Side-chain edits in a minibinder against TnpV

A lone tryptophan, set among several methionines, marked this mostly helical site on the TnpV protein from Eubacteriales. A 69-residue minibinder was edited against it, each trial starting from the best design so far, which I call the reference. All structures and outcomes were computed, and none was measured in an experiment.

Target sequence: MTIGKYGMLRRTFLKENRKNWYQSMMLTGKLDSHLMEIEKAAGERMEVLMKSLQEKHPAPNKKTDQMAWMAHMNSLTLMAEESILTELVYS

Starting binder: MNPAEKEGVMILRQIAEDNPIALKIYNRLLAKPNITMESVLEAWKEVYEKGPAFLGNGQKYFLKEAISD

The predicted pose of the binder on its target:
């Protein structure tokens, strides 16, 4: 499991907003495992949220309504990402 | 460009705001004399393949679905 975009955002957030915790994890060697766990949890949460959002807000037909499909799917992924950032990354 | 092509370029621009791999691909797409939906899809596929570490999970989800048929 590599540290991706969410893990890097988490690192920056901790460094700037949770300085004592960040320093403690740096000194004890636990920072990387924490960031990997956040990245994994964010990925799992994205799958759950997108399933729920699509059930509640079904997408238009991808083939016949291409632009509408793109806009809808982009909107849903932005909503899910905002929830993940708030709940996991910036907490 | 038609509305789908414009939307596709806009989405790529959004991804490129904090993704250096996507920024390079975005600039290459904009340099083309004619931007088509095929060229937009090729750019999205390249972003998905070359830069997943810089993509948020929403962007990964979107690109995976969008480039799949």
């Amino acid at each position: 499991m590599t540290i991706g975009k969410y893990g890097m955002l988490r690192r920056t957030f901790l460094k700037e907003n949770r300085k004592n915790w960040y320093q403690s994890m740096m000194l004890t060697g636990k920072l990387d495992s924490h960031l990997m766990e956040i990245e994994k949890a964010a990925g799992e949460r994205m799958e759950v949220l997108m399933k729920s959002l699509q059930e509640k807000h079904p997408a238009p037909n991808k083939k016949t309504d291409q632009m509408a499909w793109m806009a809808h799917m982009n909107s849903l992924t932005l909503m899910a990402e905002e929830s993940i950032l708030t709940e996991l990354v910036y907490s | 460009m038609n509305p789908a092509e414009k939307e596709g370029v806009m989405i790529l621009r959004q991804i490129a705001e904090d993704n250096p791999i996507a920024l390079k691909i975005y600039n290459r797409l904009l340099a083309k004399p004619n931007i088509t939906m095929e060229s937009v899809l090729e750019a999205w596929k390249e972003v998905y393949e070359k830069g997943p570490a810089f993509l948020g999970n929403g962007q990964k989800y979107f690109l995976k679905e969008a480039i799949s048929d």

In trial 1, E7V with K24E left the binder a stronger one by prediction. Position 7, in helix 1, lay against target M67 and M70 before and after, and valine plausibly suited those greasy neighbours better than a charged glutamate. Position 24, in helix 2, had no lasting contact either way, though its contribution was not isolated. Both edits entered the reference.

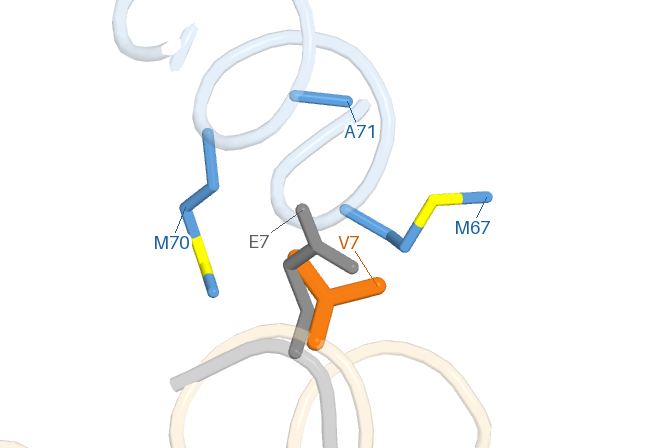
E7V beside target M67, M70 and A71, with the old side chain gray, the new one orange and target residues blue. Each close-up shows one of several predicted models, with close polar atoms joined by dashes; only those that persist from model to model count as bonds in the text.

Under M37A and L55I in trial 2, predicted binding was far worse, and both were dropped. The variant could not be placed reliably on the target. Binder M37, in helix 3, had rested on target Q66 and M70, while loop residue L55 only grazed target K5, so lost methionine packing seemed the likelier cause.

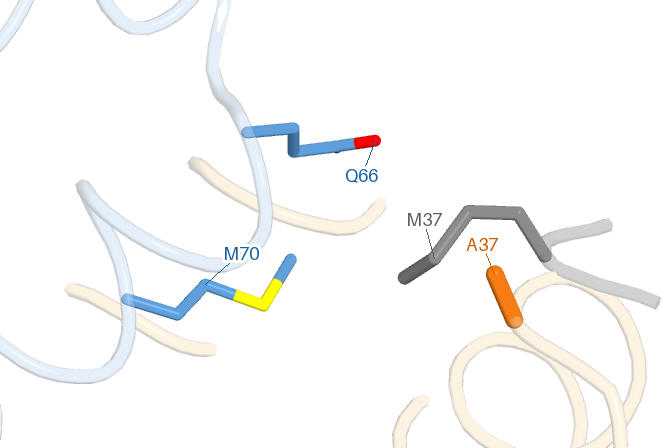
M37A with target Q66 and M70.

When trial 3 made L55V and Y61A, modelled recognition deteriorated sharply, leaving no trustworthy complex and the reference unchanged. Binder Y61, in helix 4, had spanned target M46, E47, M50 and T77 and hydrogen-bonded to Q54. Alanine offered neither ring nor hydroxyl, which probably mattered more than shortening the peripheral L55.

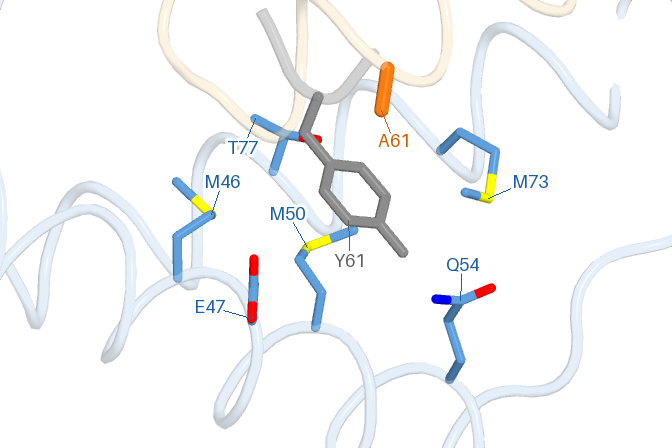
Y61A with target M46, E47, M50, Q54, M73 and T77.

Trial 4 put Q14L and S68E on the binder; predicted affinity fell far below the reference, and neither was kept. Loop position 68 retained its backbone hydrogen bond to target K62. In helix 1, leucine could not replace the hydrogen bond from Q14 to target N74, making that loss the more natural explanation.

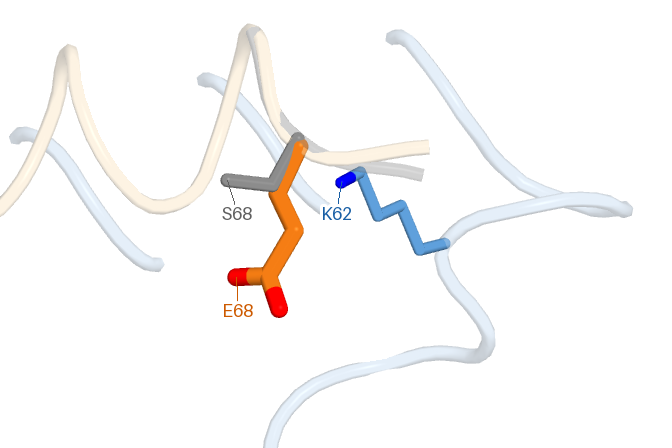
S68E with target K62.

In trial 5, K60R with E65D left the binder much weaker in the model and was rejected. In helix 4, K60 had brushed target E39, while E65 lay on the target tryptophan, W69, and made a backbone hydrogen bond to K62. Both edits preserved charge, and with no dependable structure for the variant, the contacts did not explain the drop.

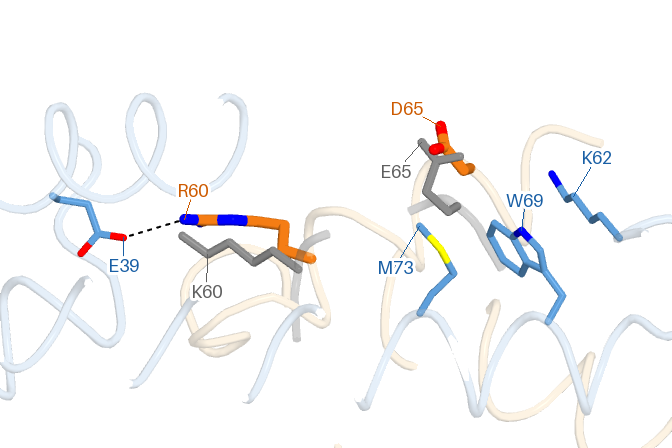
E65D and K60R with target E39, K62, W69 and M73.

Under I11H and E65Q in trial 6, computed binding was far worse, with no credible docked arrangement, so the reference stood. Binder I11, in helix 1, had sat against target N74, where a polar ring may have fitted poorly. Removing the charge at position 65, next to target W69, could also have contributed.

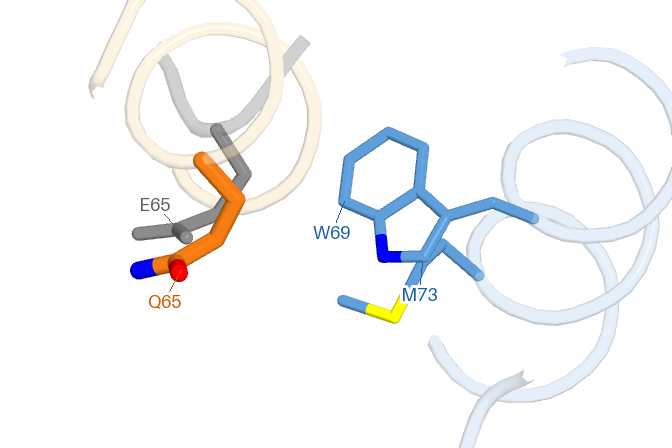
E65Q with target W69 and M73.

When trial 7 introduced A4M and M37E, predicted recognition deteriorated badly, and the pair was discarded. Position 4, in helix 1, extended its reach from target M67 to Q66 and M70 as well. However, binder E37 lost target M70 and only skimmed Q66. Together with trial 2, this suggested that position 37 needed a long nonpolar side chain.

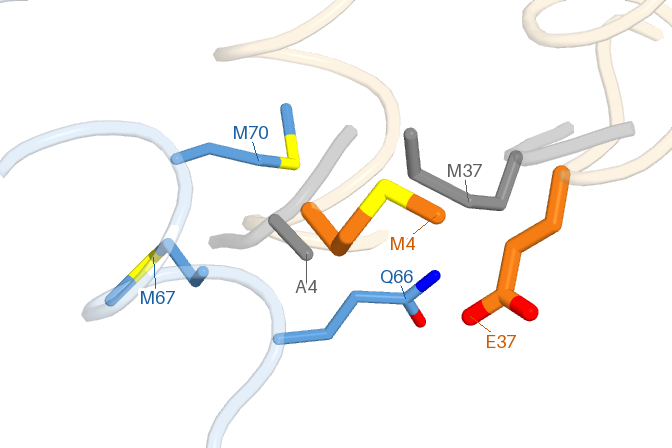
A4M and M37E with target Q66, M67 and M70.

Trial 8 put F54E and N57Q on the binder; predicted affinity increased relative to the reference. In helix 4, N57 had packed against target Y6 and M46, with hydrogen bonds to Y6 and the backbone of A42. Glutamine, one carbon longer, kept the Y6 and M46 contacts, traded the A42 bond for one to target E39, and settled against A42 and G43. That reach probably helped, although F54E was not tested separately; this loop position only grazed target K5 in either form. Both edits were carried forward.

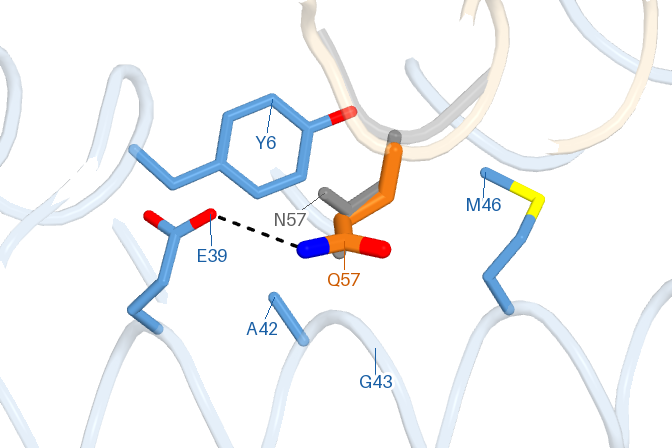
N57Q with target Y6, E39, A42, G43 and M46.

In trial 9, G56S with E65A left the binder about equally good by prediction, so neither was adopted. Loop residue S56 turned glancing contacts into packing on target Y6 and a hydrogen bond to E81. Binder A65 kept target K62 and W69 but lost M73. Also gone were the backbone bond from binder Q57 to target Y6, Y61's packing on target M73, and a salt bridge from binder K64 to target E47. Gains and losses may have cancelled, and glutamate at 65 looked dispensable here.

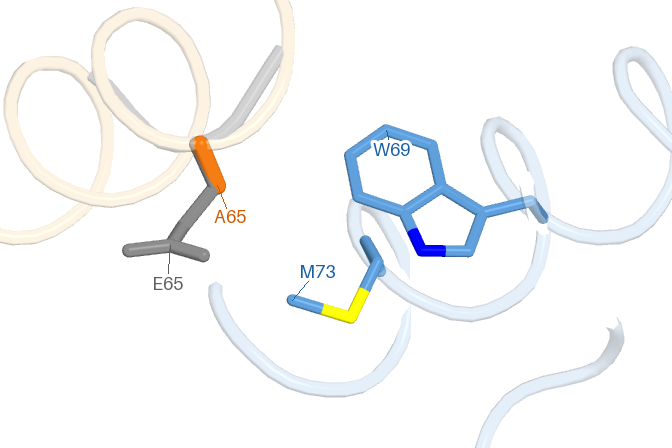
E65A with target W69 and M73.

Under P3A and P52R in trial 10, modelled binding was essentially unaffected, and the reference stayed. Position 3, in helix 1, still only brushed target M67, and loop position 52 had no persistent contact either way. Binder A53 lost its backbone hydrogen bond with target K5 at no evident net cost.

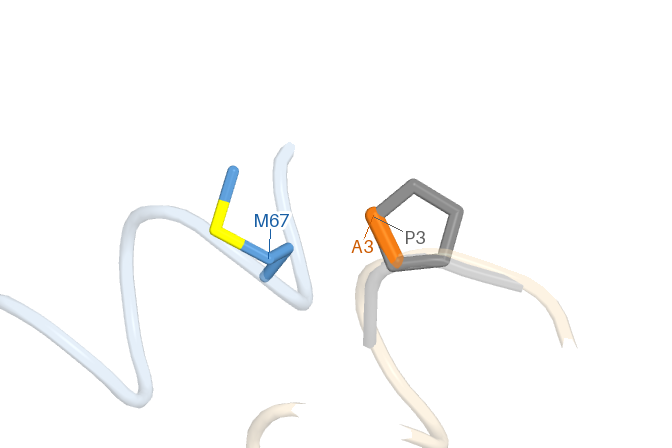
P3A with target M67.

When trial 11 made Y61R and A66M, predicted recognition deteriorated steeply, and both were rejected. Binder R61 formed a salt bridge with target E47 and kept M50, but gave up M46, M73, T77 and the Q54 bond. Position 66, in helix 4, added target M70 to its W69 contact, while binder M37 and Q57 lost some of theirs. A charge pair was apparently a poor substitute for broad aromatic packing.

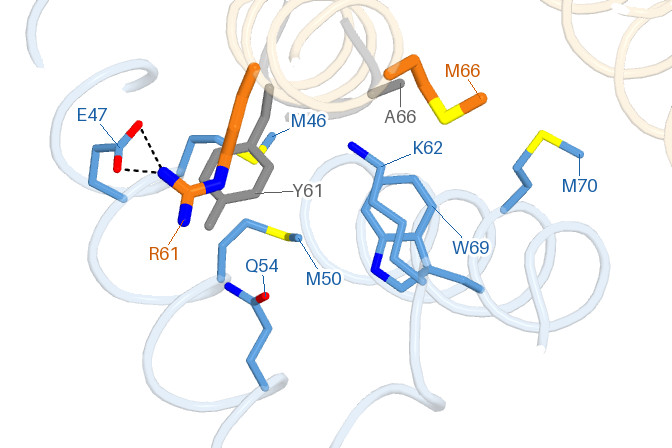
Y61R and A66M with target M46, E47, M50, Q54, W69 and M70.

Trial 12 put P3A and R28K on the binder; computed affinity roughly matched the reference, which was retained. Position 3 remained marginal to target M67, and position 28, in helix 2, engaged the target in neither form. The bridge from binder K64 to target E47 disappeared, suggesting it carried little weight.

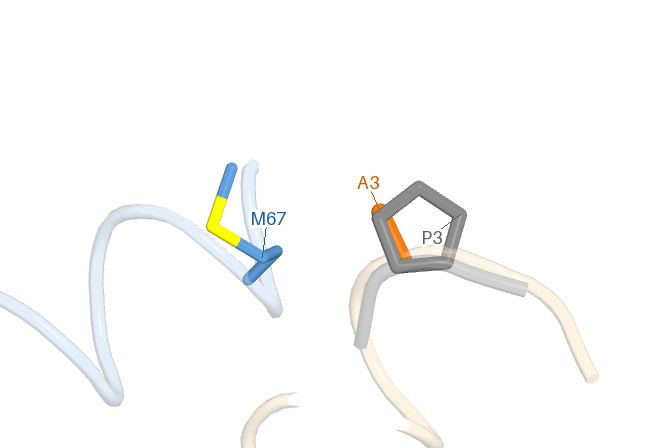
P3A beside target M67.

In trial 13, P3A with G56S left the binder about as good in the model, and neither was kept. Binder A3 still grazed target M67, and S56 again gained target Y6 and E81. Meanwhile binder A53 and Q57 lost their backbone bonds to the target, and Y61 lost target M73. Serine seemed to exchange contacts without adding overall.

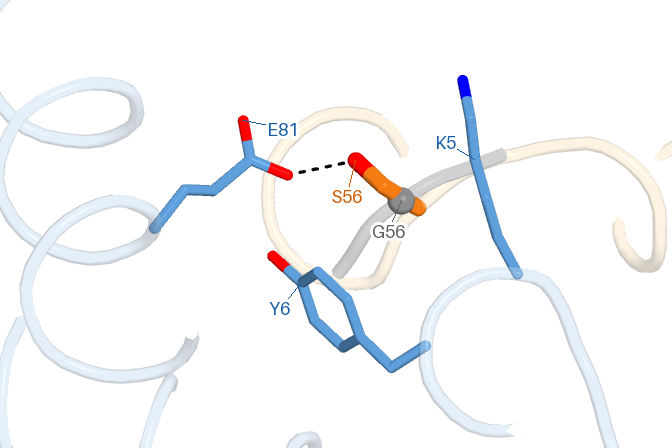
G56S with target K5, Y6 and E81.

Under Q57W and G58Q in trial 14, predicted binding was worse, so the reference held. Binder W57 kept the glutamine's partners and added a bond to the backbone of target E39. Position 58, in helix 4, went from lightly touching target Y6, M46 and T77 to bonding with Y6 and T77 and pressing on T77, L78 and E81. Binder Y61 lost target M73, but that had been tolerated before, so the contacts left this decline unexplained.

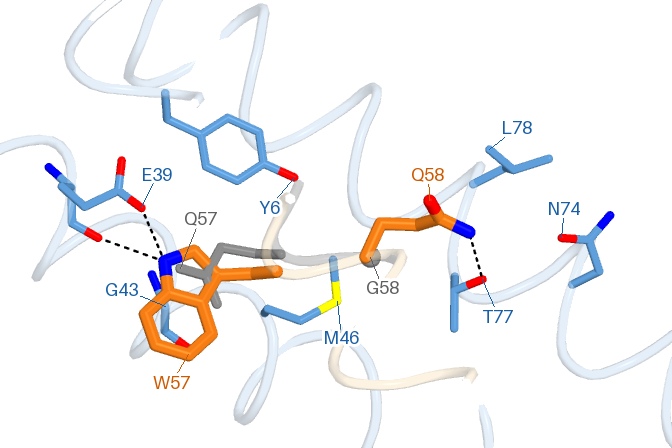
Q57W and G58Q with target Y6, E39, G43, M46, T77 and L78.

When trial 15 introduced M10Q and G58Y, computed recognition deteriorated severely, with no reliable complex, and both were dropped. Binder M10, in helix 1, had made no sustained target contact. I suspect that tyrosine was too bulky for the space between G58 and the target, although M10Q might have disturbed the binder's own fold.

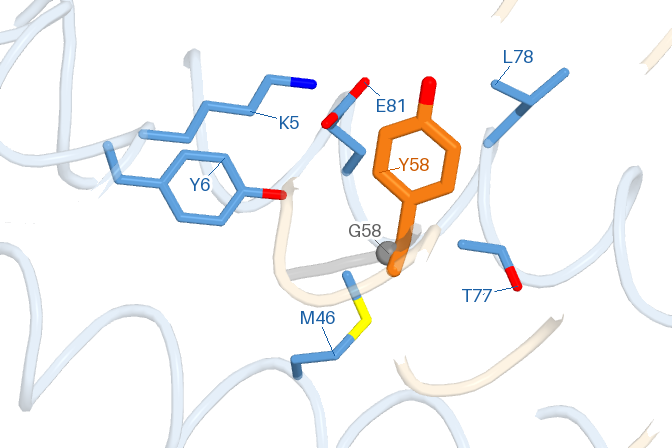
G58Y with target K5, Y6, M46, T77, L78 and E81.

Trial 16 put E54W and S68P on the binder; expected affinity was about level with the reference, which stayed. Position 54 still only skimmed target K5. Proline, which lacks a backbone NH, lost position 68's bond to target K62, and binder Y61 and K64 lost target M73 and E47 respectively. None of these contacts appeared essential.

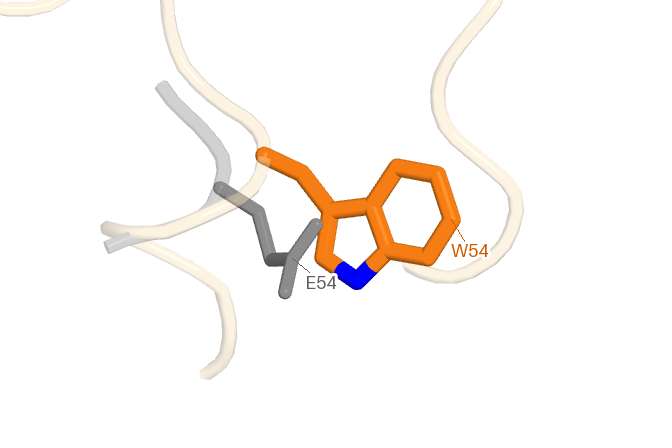
E54W, with no target residue near enough to draw.

In trial 17, G58I with A66F left the binder far weaker by prediction and was discarded. No convincing placement emerged. Branched isoleucine may have crowded target Y6, M46 and T77, or phenylalanine may have overfilled the spot where binder A66 met target W69.

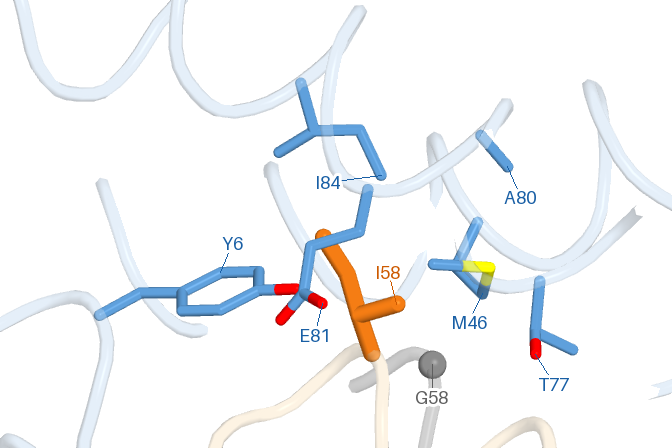
G58I laid onto the earlier design's pose, with target Y6, M46, T77, A80, E81 and I84.

Under E54R and G58K in trial 18, predicted binding was far worse, and neither was kept. Position 54 lost its faint touch on target K5. Binder K58 lay against target T77, L78 and E81 and formed a salt bridge with E81, and binder F62 gained target W69. Yet binder I11, M37 and A53 lost target N74, M70 and K5 respectively, as though making room for lysine had shifted the whole binder.

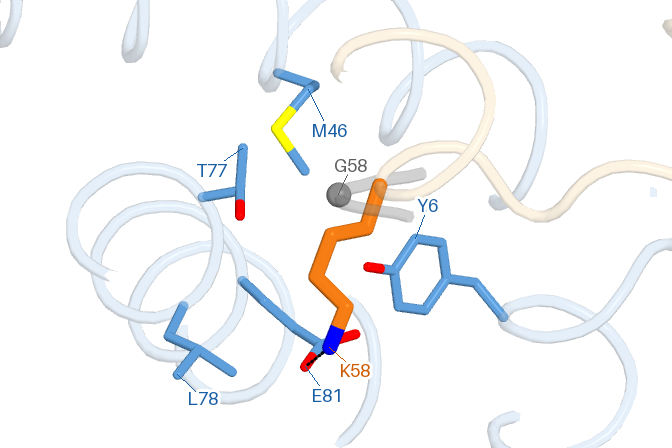
G58K with target Y6, M46, T77, L78 and E81.

The best design overall came from trial 8. It carried E7V, K24E, F54E and N57Q, had a confidently modelled interface, and was predicted to bind far better than the start.

Final binder: MNPAEKVGVMILRQIAEDNPIALEIYNRLLAKPNITMESVLEAWKEVYEKGPAELGQGQKYFLKEAISD

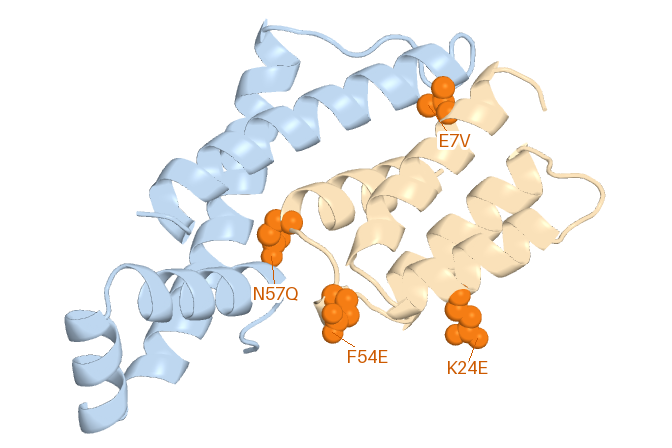
The final complex, with the target pale blue, the binder pale orange and side chains that differ from the start as orange spheres.

For this target, the predictions favored nonpolar cover over the methionines. Binder V7, M37, W44 and F62 gathered around target M70, and the aromatic Y61 lay across target M46, M50 and M73 while bonding to Q54. Around that core they favored glutamines at 14 and 57, reaching target N74 and E39, and retained I11 against target N74 and a small A66 against target W69. Binder W44, F62 and D18, which paired with target K5, were never edited, and because all edits came in pairs, each single-position preference remained an inference.

The predictions also favored glycine at binder position 58, where every variant with a larger residue fared worse, even when it gained contacts. They argued against shrinking or charging positions 37 and 61, and against removing the hydrogen-bonding group at 14. Substitutions were tolerated at binder positions 3, 24, 28 and 52, which had little or no contact with the target.